# Designing a minibinder for glucosamine 6-phosphate N-acetyltransferase

The target is glucosamine 6-phosphate N-acetyltransferase from Marchantiales.

Target sequence: MSDDENLSEEEEAEEEEEYDGEVEQVDDEDDDEDEDLELGACLGLLSLKISEEEVEEEDTTMELGDLPHPFVVRDLEPSDFRKGHLKLLEQLTKVGDVSEEAFTKRVEEMRKLGDFHHVVVIEDVEKQAIVATATLLVELKLARNCGKVGHIEDVVVDQTVRGQRLGQRVVCHLAGLAEQLGCYKVILDCTEANAPFYEKCGFKPKELQMAQYF

Starting binder: NEALERRYALILAPAREFFAQRLERAREAKEDGDPTRYDGLDEDELEAKIARLFAKFARKLRRRLEAQ

Structure prediction before any mutation:
């Protein structure tokens, strides 16, 4: 299943569960899961920024669109070597022989790039296993009034957790981060087979990728 | 309760600005012929969509704060 190795395909129908009657103890009016994805990652990051502006901010966390248990989205950490990050990445591309020392050193190099390079993961905290990852690169430009462009790279979701919209969640998380960082657009490249998946994430076809390997 | 309303207002103000910026950027993209997830919406539909997203954020925020 080549089109399934790198990305999960989400064909989940929109929730059309309507509970009629005016006074509902259930707030189902907000059942549009695609809107939740559009809101979730952005709003989670917005909530964190607001909390940082509060000098005396408590550890109260607002999770407005967070992933269902046991899944947590977070930044890549050196300890993810032992949680199978490279094995997951092998489902997407060639990884090669990467020692724990090399992995840790590269993660530290990525962290030095600050807001220009973000690798996020989804961890299954019960299994302590990385089940999805994606990368955001931020390109500074002179165009568009010294604008910024986000680039999403290296999207992969483990085959065993497909059907839970984790691919959409990690992509929308990074698109939200790019928007919050001030990018005027976010772009990526994909195969034709994967285009429908990214269209569900809000992307539209635009141009062709050109590549030269050495 | 008063603390809840104050915190709600404190978070809602920057959220309102965030959605206002998204609306303005979507308008600019449309004028420039650049694709957005809102392609196919006319001006009234776009404003309504952004307003709906903001209202949904506000409801989820309130429920979250009340659960704390």
């Amino acid at each position: 299943m080549s089109d399934d190795e790198n990305l999960s395909e989400e064909e989940e129908a929109e929730e059309e569960e309507e509970y009629d009657g005016e006074v509902e103890q259930v707030d189902d009016e907000d059942d549009d899961e695609d809107e939740d994805l559009e809101l979730g990652a952005c709003l989670g990051l917005l909530s964190l920024k607001i909390s940082e502006e509060e000098v005396e901010e408590e550890d109260t966390t607002m999770e407005l669109g967070d992933l269902p248990h046991p899944f947590v989205v977070r930044d890549l950490e050196p300890s993810d070597f032992r949680k199978g990050h490279l094995k997951l990445l092998e489902q997407l591309t060639k990884v090669g022989d990467v020692s724990e020392e090399a992995f840790t050193k590269r993660v530290e190099e990525m962290r030095k790039l600050g807001d220009f390079h973000h690798v996020v993961v989804i961890e299954d905290v019960e299994k302590q296993a990385i089940v999805a990852t994606a990368t955001l690169l931020v390109e500074l430009k002179l165009a568009r009034n010294c604008g910024k462009v986000g680039h999403i790279e290296d999207v992969v979701v483990d085959q065993t957790v497909r059907g839970q919209r984790l691919g959409q969640r990690v992509v929308c998380h990074l698109a939200g981060l790019a928007e919050q960082l001030g990018c005027y657009k976010v772009i990526l490249d994909c195969t034709e087979a994967n285009a429908p998946f990214y269209e569900k994430c809000g992307f539209k076809p635009k141009e062709l990728q050109m590549a030269q390997y050495f | 309760n008063e603390a809840l309303e104050r915190r709600y207002a404190l978070i809602l103000a920057p959220a309102r600005e965030f959605f206002a910026q998204r609306l303005e950027r979507a308008r600019e993209a449309k004028e420039d012929g650049d694709p957005t997830r809102y392609d196919g919406l006319d001006e009234d539909e776009l404003e309504a969509k952004i307003a709906r997203l903001f209202a949904k954020f506000a409801r989820k925020l309130r429920r979250r704060l009340e659960a704390q």

All structures and binding effects here are computed, not measured, and may be mistaken.

## Helix 1 and the loop

Problem: Would R22N be predicted to tighten or loosen the starting binder's grip on the target?

Solution: Loosen it. Arg22, on the binder's first helix, forms salt bridges with target Glu38 and Glu179. Asparagine is shorter and neutral, so it probably cannot replace them, and the candidate has no reliable pose.

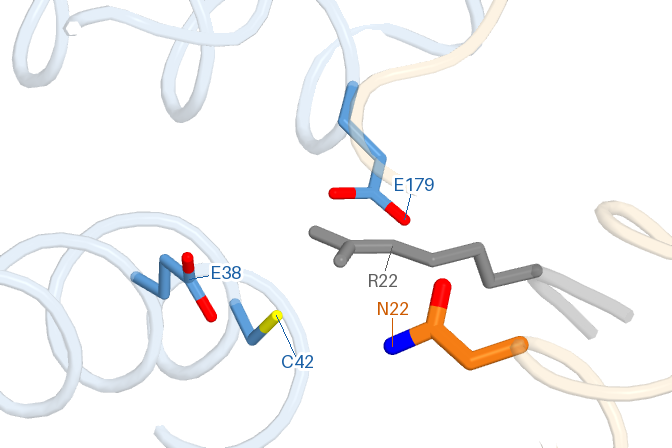
R22N near target Glu38, Cys42 and Glu179, with the old side chain gray, the new one orange and target residues blue. In every panel, a dashed line is a polar contact in that particular model; a bond that most other predictions lack is treated as absent in the text.

Problem: Is the R7Y candidate expected to bind more tightly or more loosely than the running best?

Solution: Far more loosely. Binder Arg7, on helix 1, only grazes target Glu58, and the tyrosine version cannot be placed with confidence. So faint a contact does not explain so large a drop.

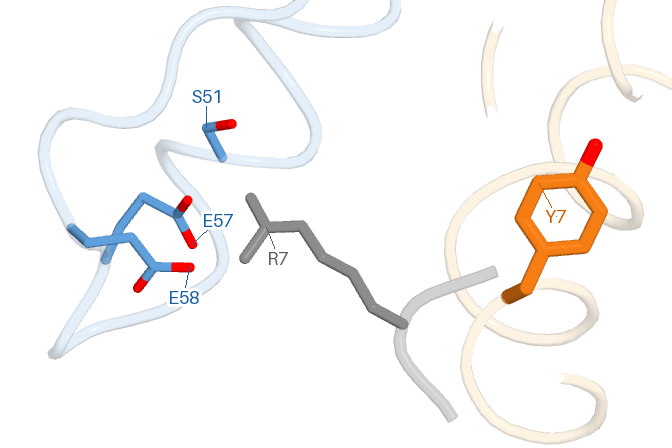
R7Y, laid onto the earlier pose, near target Ser51, Glu57 and Glu58.

Problem: Does R7G+R37P weaken or strengthen predicted binding?

Solution: It weakens it. In the binder's loop, Arg37 pairs with target Glu38, lies against Gly202 and hydrogen-bonds to the Cys201 backbone. Proline offers neither charge nor a hydrogen-bond donor, while glycine at position 7 may destabilize the helix. The pose is uncertain, and either swap could be responsible.

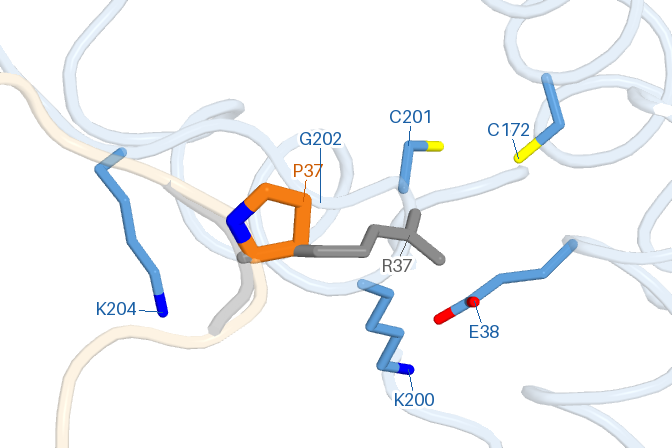
R37P near target Glu38, Cys201 and Gly202.

## Helix 2 and the acidic stretch

Problem: Compared with the running best, does Q21R+K60M improve modelled binding?

Solution: Yes, greatly, and it becomes the running best. Binder position 21, on helix 1, makes no lasting contact before or after. On helix 2, Lys60 gives up a salt bridge with target Asp36, and Met60 rests against target Leu39. Binder Phe57, Arg64 and Leu65 gain contacts, although binder Tyr38 loses its hydrogen bond to target Glu38. A flexible, nonpolar side chain plausibly suits Leu39, but neither swap is tested alone.

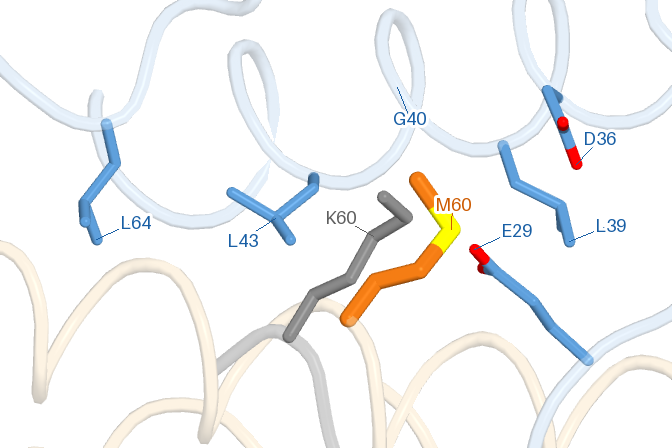
K60M near target Asp36, Leu39 and Leu43.

Problem: Would K49V+L53A tighten or loosen the computed grip?

Solution: Loosen it sharply. Binder Lys49 forms a salt bridge with target Glu35, and Leu53, one turn along helix 2, covers target Glu35 and Leu39. No trustworthy pose remains. Removing a charge and shortening its neighbor may leave Glu35 without a partner.

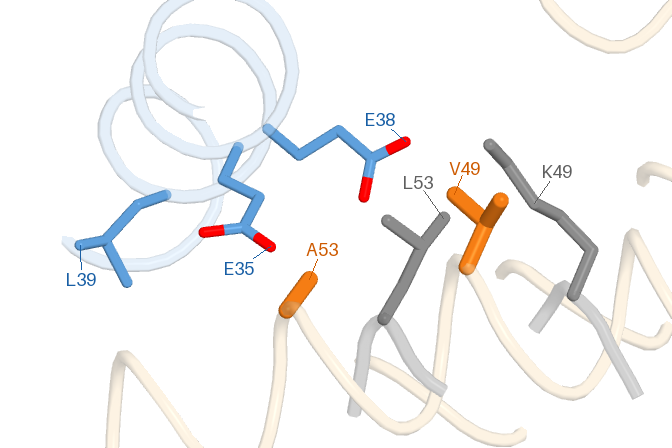
K49V+L53A near target Glu35, Glu38 and Leu39.

Problem: Should L53Q bind more tightly or more loosely than the running best?

Solution: Much more tightly, by prediction, so it is carried forward. Binder Gln53 still lies against target Leu39 and now hydrogen-bonds to target Glu35, where leucine merely packed. Glutamine seems to serve both neighbors, one with its carbon stem and the other with its amide. The gain comes even though the pose shifts, parting binder Ile11 from target Ile50 and binder Arg52 from Glu35.

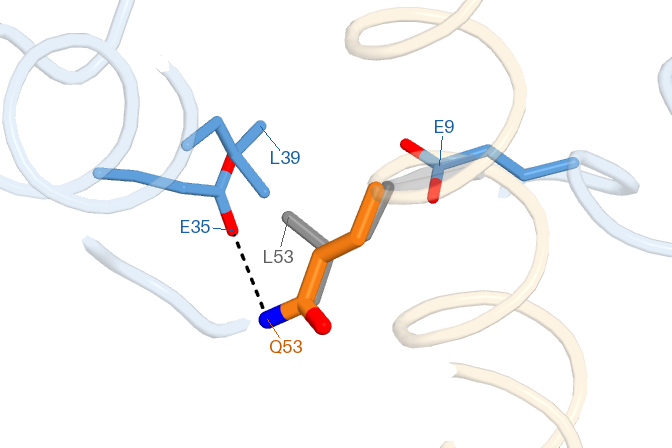
L53Q near target Glu35 and Leu39, with the old binder laid onto the new pose.

Problem: Is E45Q expected to weaken or strengthen binding?

Solution: Neither; it holds about steady, and the running best stays. Position 45, on binder helix 2, has no persistent target contact as glutamate or glutamine. Removing a negative charge apparently matters little here, even against an acidic target.

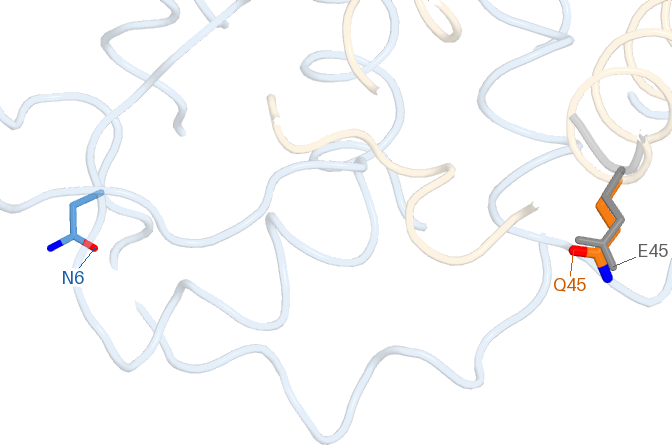
E45Q with target Asn6.

## Across both helices and the loop

Problem: Does A15G+R25V improve on the running best's predicted binding?

Solution: Yes, and it takes over as the running best. On binder helix 1, position 15 only brushes target Leu46 either way, but Val25 settles against target Tyr184, which arginine hardly reached. The pose shifts, bringing binder Ile11 and Pro14 onto Leu46 as binder Phe57 leaves it, and binder Asp34 gains a salt bridge with target Lys206. Valine may suit the aromatic ring, and glycine may allow a closer approach; their shares cannot be separated.

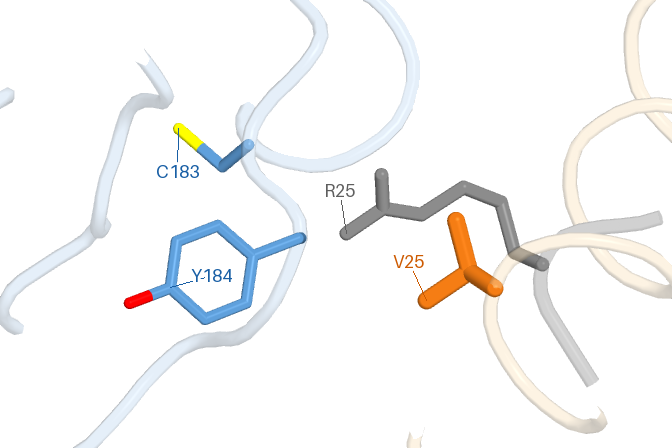
R25V near target Cys183 and Tyr184.

Problem: Would D32E+R37P tighten or loosen the modelled grip?

Solution: Loosen it. Asp32, at the end of binder helix 1, forms a salt bridge with target Arg144, whereas the longer glutamate only leans against it. Binder Pro37 loses the bridge to target Glu38 and scarcely reaches Gly202, and binder Gln53 loses its hydrogen bond. A new bridge from binder Asp39 to target Lys204 seems too little to compensate.

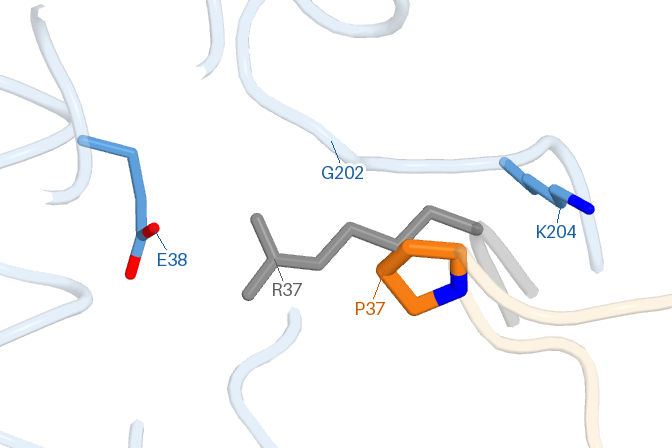
R37P near target Glu38, Gly202 and Lys204.

Problem: Is Q53V predicted to bind more tightly or more loosely than the running best?

Solution: Far more loosely. Binder Val53 keeps contact with target Leu39 but cannot hydrogen-bond to Glu35, and binder Ile11 and Pro14 slip off target Leu46. Glutamine has now outperformed both leucine and valine in single swaps, suggesting that this site rewards a polar tip as well as packing.

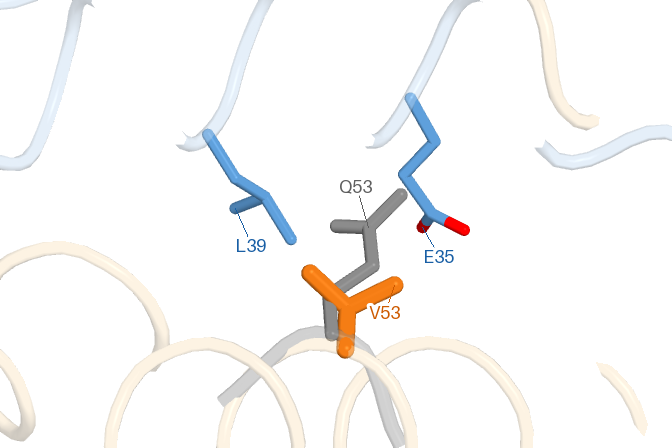
Q53V near target Glu35 and Leu39, with the old binder laid onto the new pose.

Problem: Does G15E+R37L weaken or strengthen computed binding?

Solution: It weakens it severely, leaving no dependable pose. Binder Gly15 sits beside target Leu46, where glutamate would add bulk and charge next to a nonpolar side chain. Binder Leu37 cannot replace arginine's salt bridge with target Glu38. Both are plausible causes.

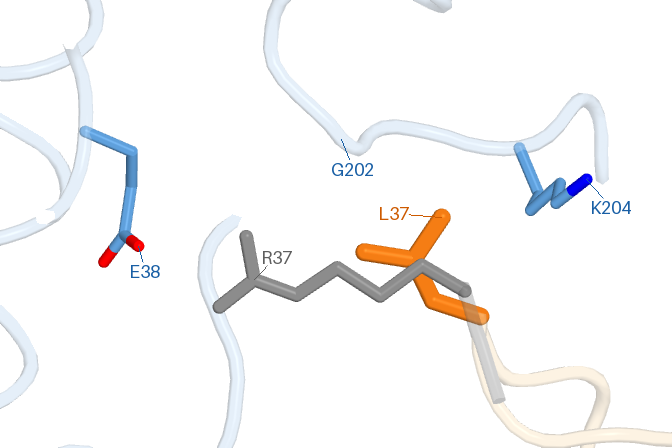
R37L, laid onto the earlier pose, near target Glu38, Gly202 and Lys204.

Problem: Against the running best, does R52F+L65N improve predicted binding?

Solution: No, it declines steeply. On binder helix 2, Arg52 now pairs with target Asp30, while phenylalanine just skims target Glu35. Binder Leu65 rests on target Leu64, but asparagine finds no stable partner, and binder Arg64 also lets go of that leucine. The swaps appear mismatched in opposite ways, placing a nonpolar ring among acids and an amide beside a nonpolar patch.

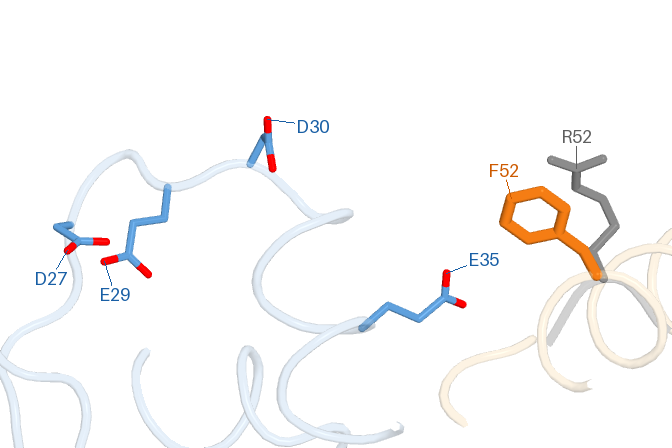
R52F near target Asp30 and Glu35.

## The aromatic center and its flanks

Problem: Would F18W+R37L be expected to tighten or loosen the grip?

Solution: Loosen it considerably. Phe18, on binder helix 1, fits against target Cys42, Glu179 and Gln180, but tryptophan keeps only Cys42. Binder Leu37 forfeits the bridge to target Glu38. The pose shifts, and binder Ile11 and Pro14 leave target Leu46. The larger ring may fit poorly, though the loop swap could also account for the decline.

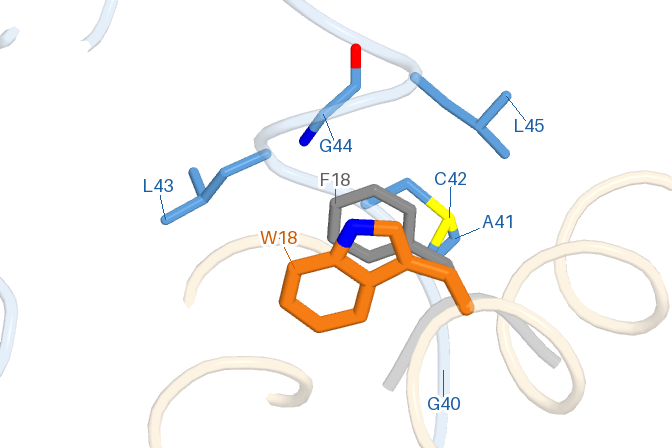
F18W near target Cys42 and Leu43, with the old binder laid onto the new pose.

Problem: Does F18V+F57V bind more tightly or more loosely than the running best in the predictions?

Solution: Much more loosely. Binder Val18 retains target Glu179 and Gln180 but loses Cys42. On helix 2, Val57 keeps phenylalanine's contact with target Leu43 and adds Leu39. The binder shifts and gains contacts elsewhere, yet its Ile11 and Pro14 come off target Leu46. The small valines probably fill the interface less well than the rings do.

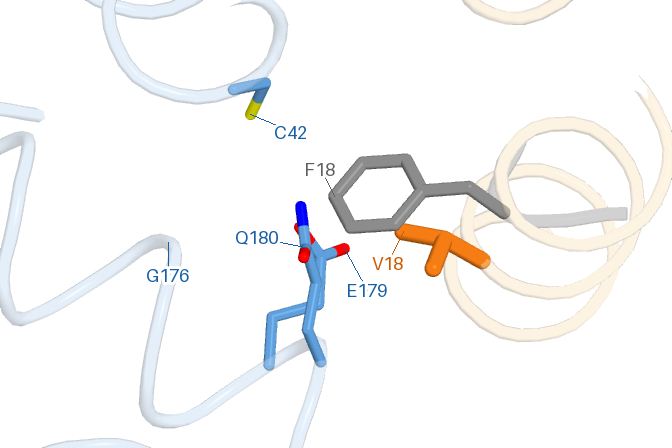
F18V near target Cys42, Glu179 and Gln180.

Problem: Does K56Q weaken or strengthen modelled binding?

Solution: It weakens it. Lys56, on binder helix 2, bridges target Glu35 and Asp36, hydrogen-bonds to the Glu29 backbone and lies against Leu39. Glutamine keeps the Leu39 contact and hydrogen-bonds to Asp36, but loses the rest. Because this swap stands alone, it suggests that an amide is no substitute for a positive charge within this acidic cluster.

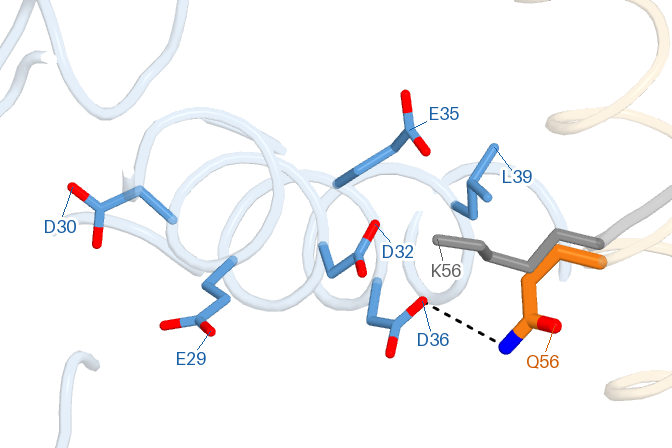
K56Q near target Glu29, Glu35, Asp36 and Leu39.

Problem: Is R37Q+R64H expected to improve on the running best's binding?

Solution: No, it falls far behind. Binder Gln37 loses the salt bridge to target Glu38. Late in helix 2, binder Arg64 lies against target Leu43 and Leu64, hydrogen-bonds to the Leu64 and Gly65 backbone, and pairs with Asp66. Histidine, shorter and mostly neutral, keeps only the packing on Leu64. Helix 1 also loses its hold on target Leu46. Reach and charge likely matter, though the swaps are not separated.

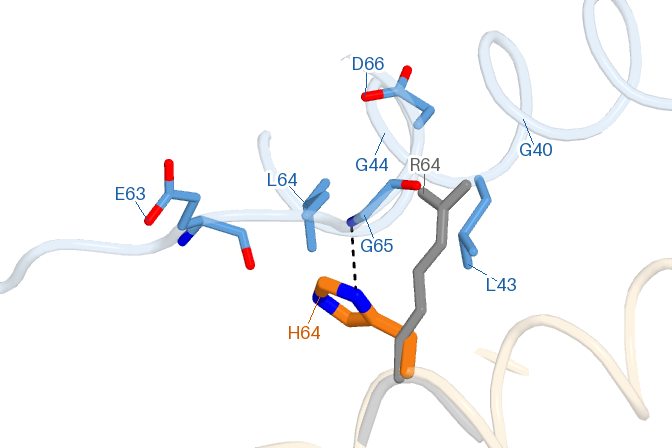
R64H near target Leu43, Leu64, Gly65 and Asp66.

Problem: Would L10A+R21I tighten or loosen the predicted grip?

Solution: Loosen it greatly. Position 10, on binder helix 1, makes only glancing contact with target Ile50 as leucine or alanine. Binder Arg21, which had no steady partner when introduced, hydrogen-bonds to the target's Glu179 backbone in the running best. Isoleucine's side chain cannot, and binder Ile11 also loses target Leu46. The missing hydrogen bond may contribute, but an effect of Ala10 cannot be excluded.

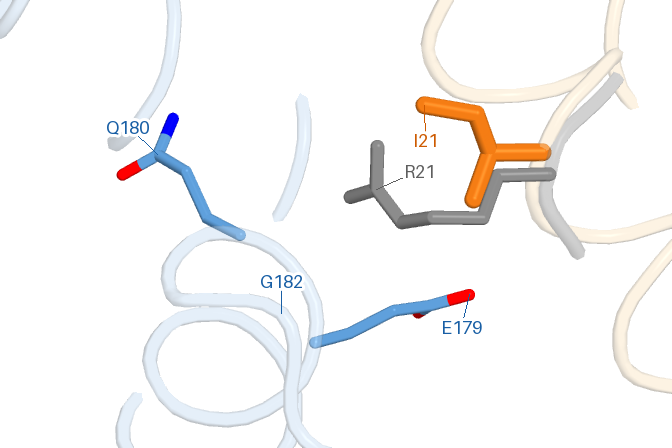
R21I near target Glu179, Gln180 and Gly182.

## The interface as a whole

The best design overall carries A15G+Q21R+R25V+L53Q+K60M. It is predicted to bind far better than the starting binder, with a confidently modelled interface.

Final binder: NEALERRYALILAPGREFFARRLEVAREAKEDGDPTRYDGLDEDELEAKIARQFAKFARMLRRRLEAQ

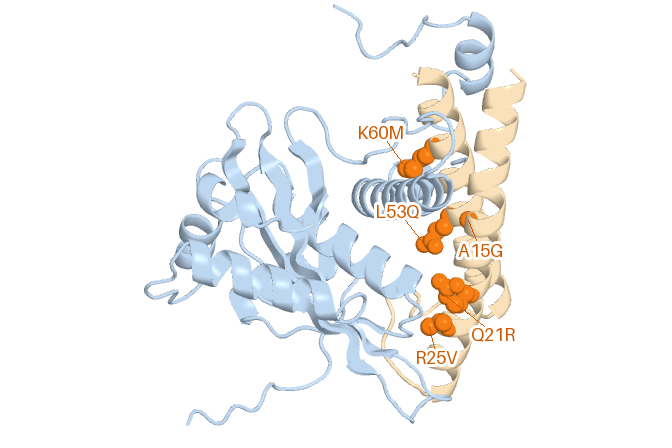
The final complex, with the target pale blue, the binder pale orange and the side chains that differ from the start as orange spheres.

The predictions favor nonpolar side chains along the target helix bearing Leu39, Cys42, Leu43 and Leu46. Binder Ile11, Pro14, Phe18, Phe19, Phe57, Met60 and Leu61 cover it, while binder Val25 meets target Tyr184 and binder Leu65 meets target Leu64. Tiny Gly15 accompanies the favored pose, and several of the weakest candidates lose contact with Leu46.

Around this core, they favor long, positive side chains facing the target's acids. Single swaps support binder Arg22, opposite Glu38 and Glu179, and binder Lys56, opposite Glu35 and Asp36. Paired swaps give less direct support to binder Arg21, Arg37, Lys49, Arg52 and Arg64. Where the target turns basic, at Arg144 and Lys206, the binder offers Asp32 and Asp34. At binder position 53, between target Glu35 and Leu39, the preference is for glutamine, which can both pack and hydrogen-bond.

The predictions argue against neutralizing binder Arg22 or Lys56, making position 53 purely nonpolar, or placing tyrosine at position 7. With less certainty, since those swaps come in pairs, they also discourage replacing Arg37, resizing the central phenylalanines or putting an acid beside target Leu46.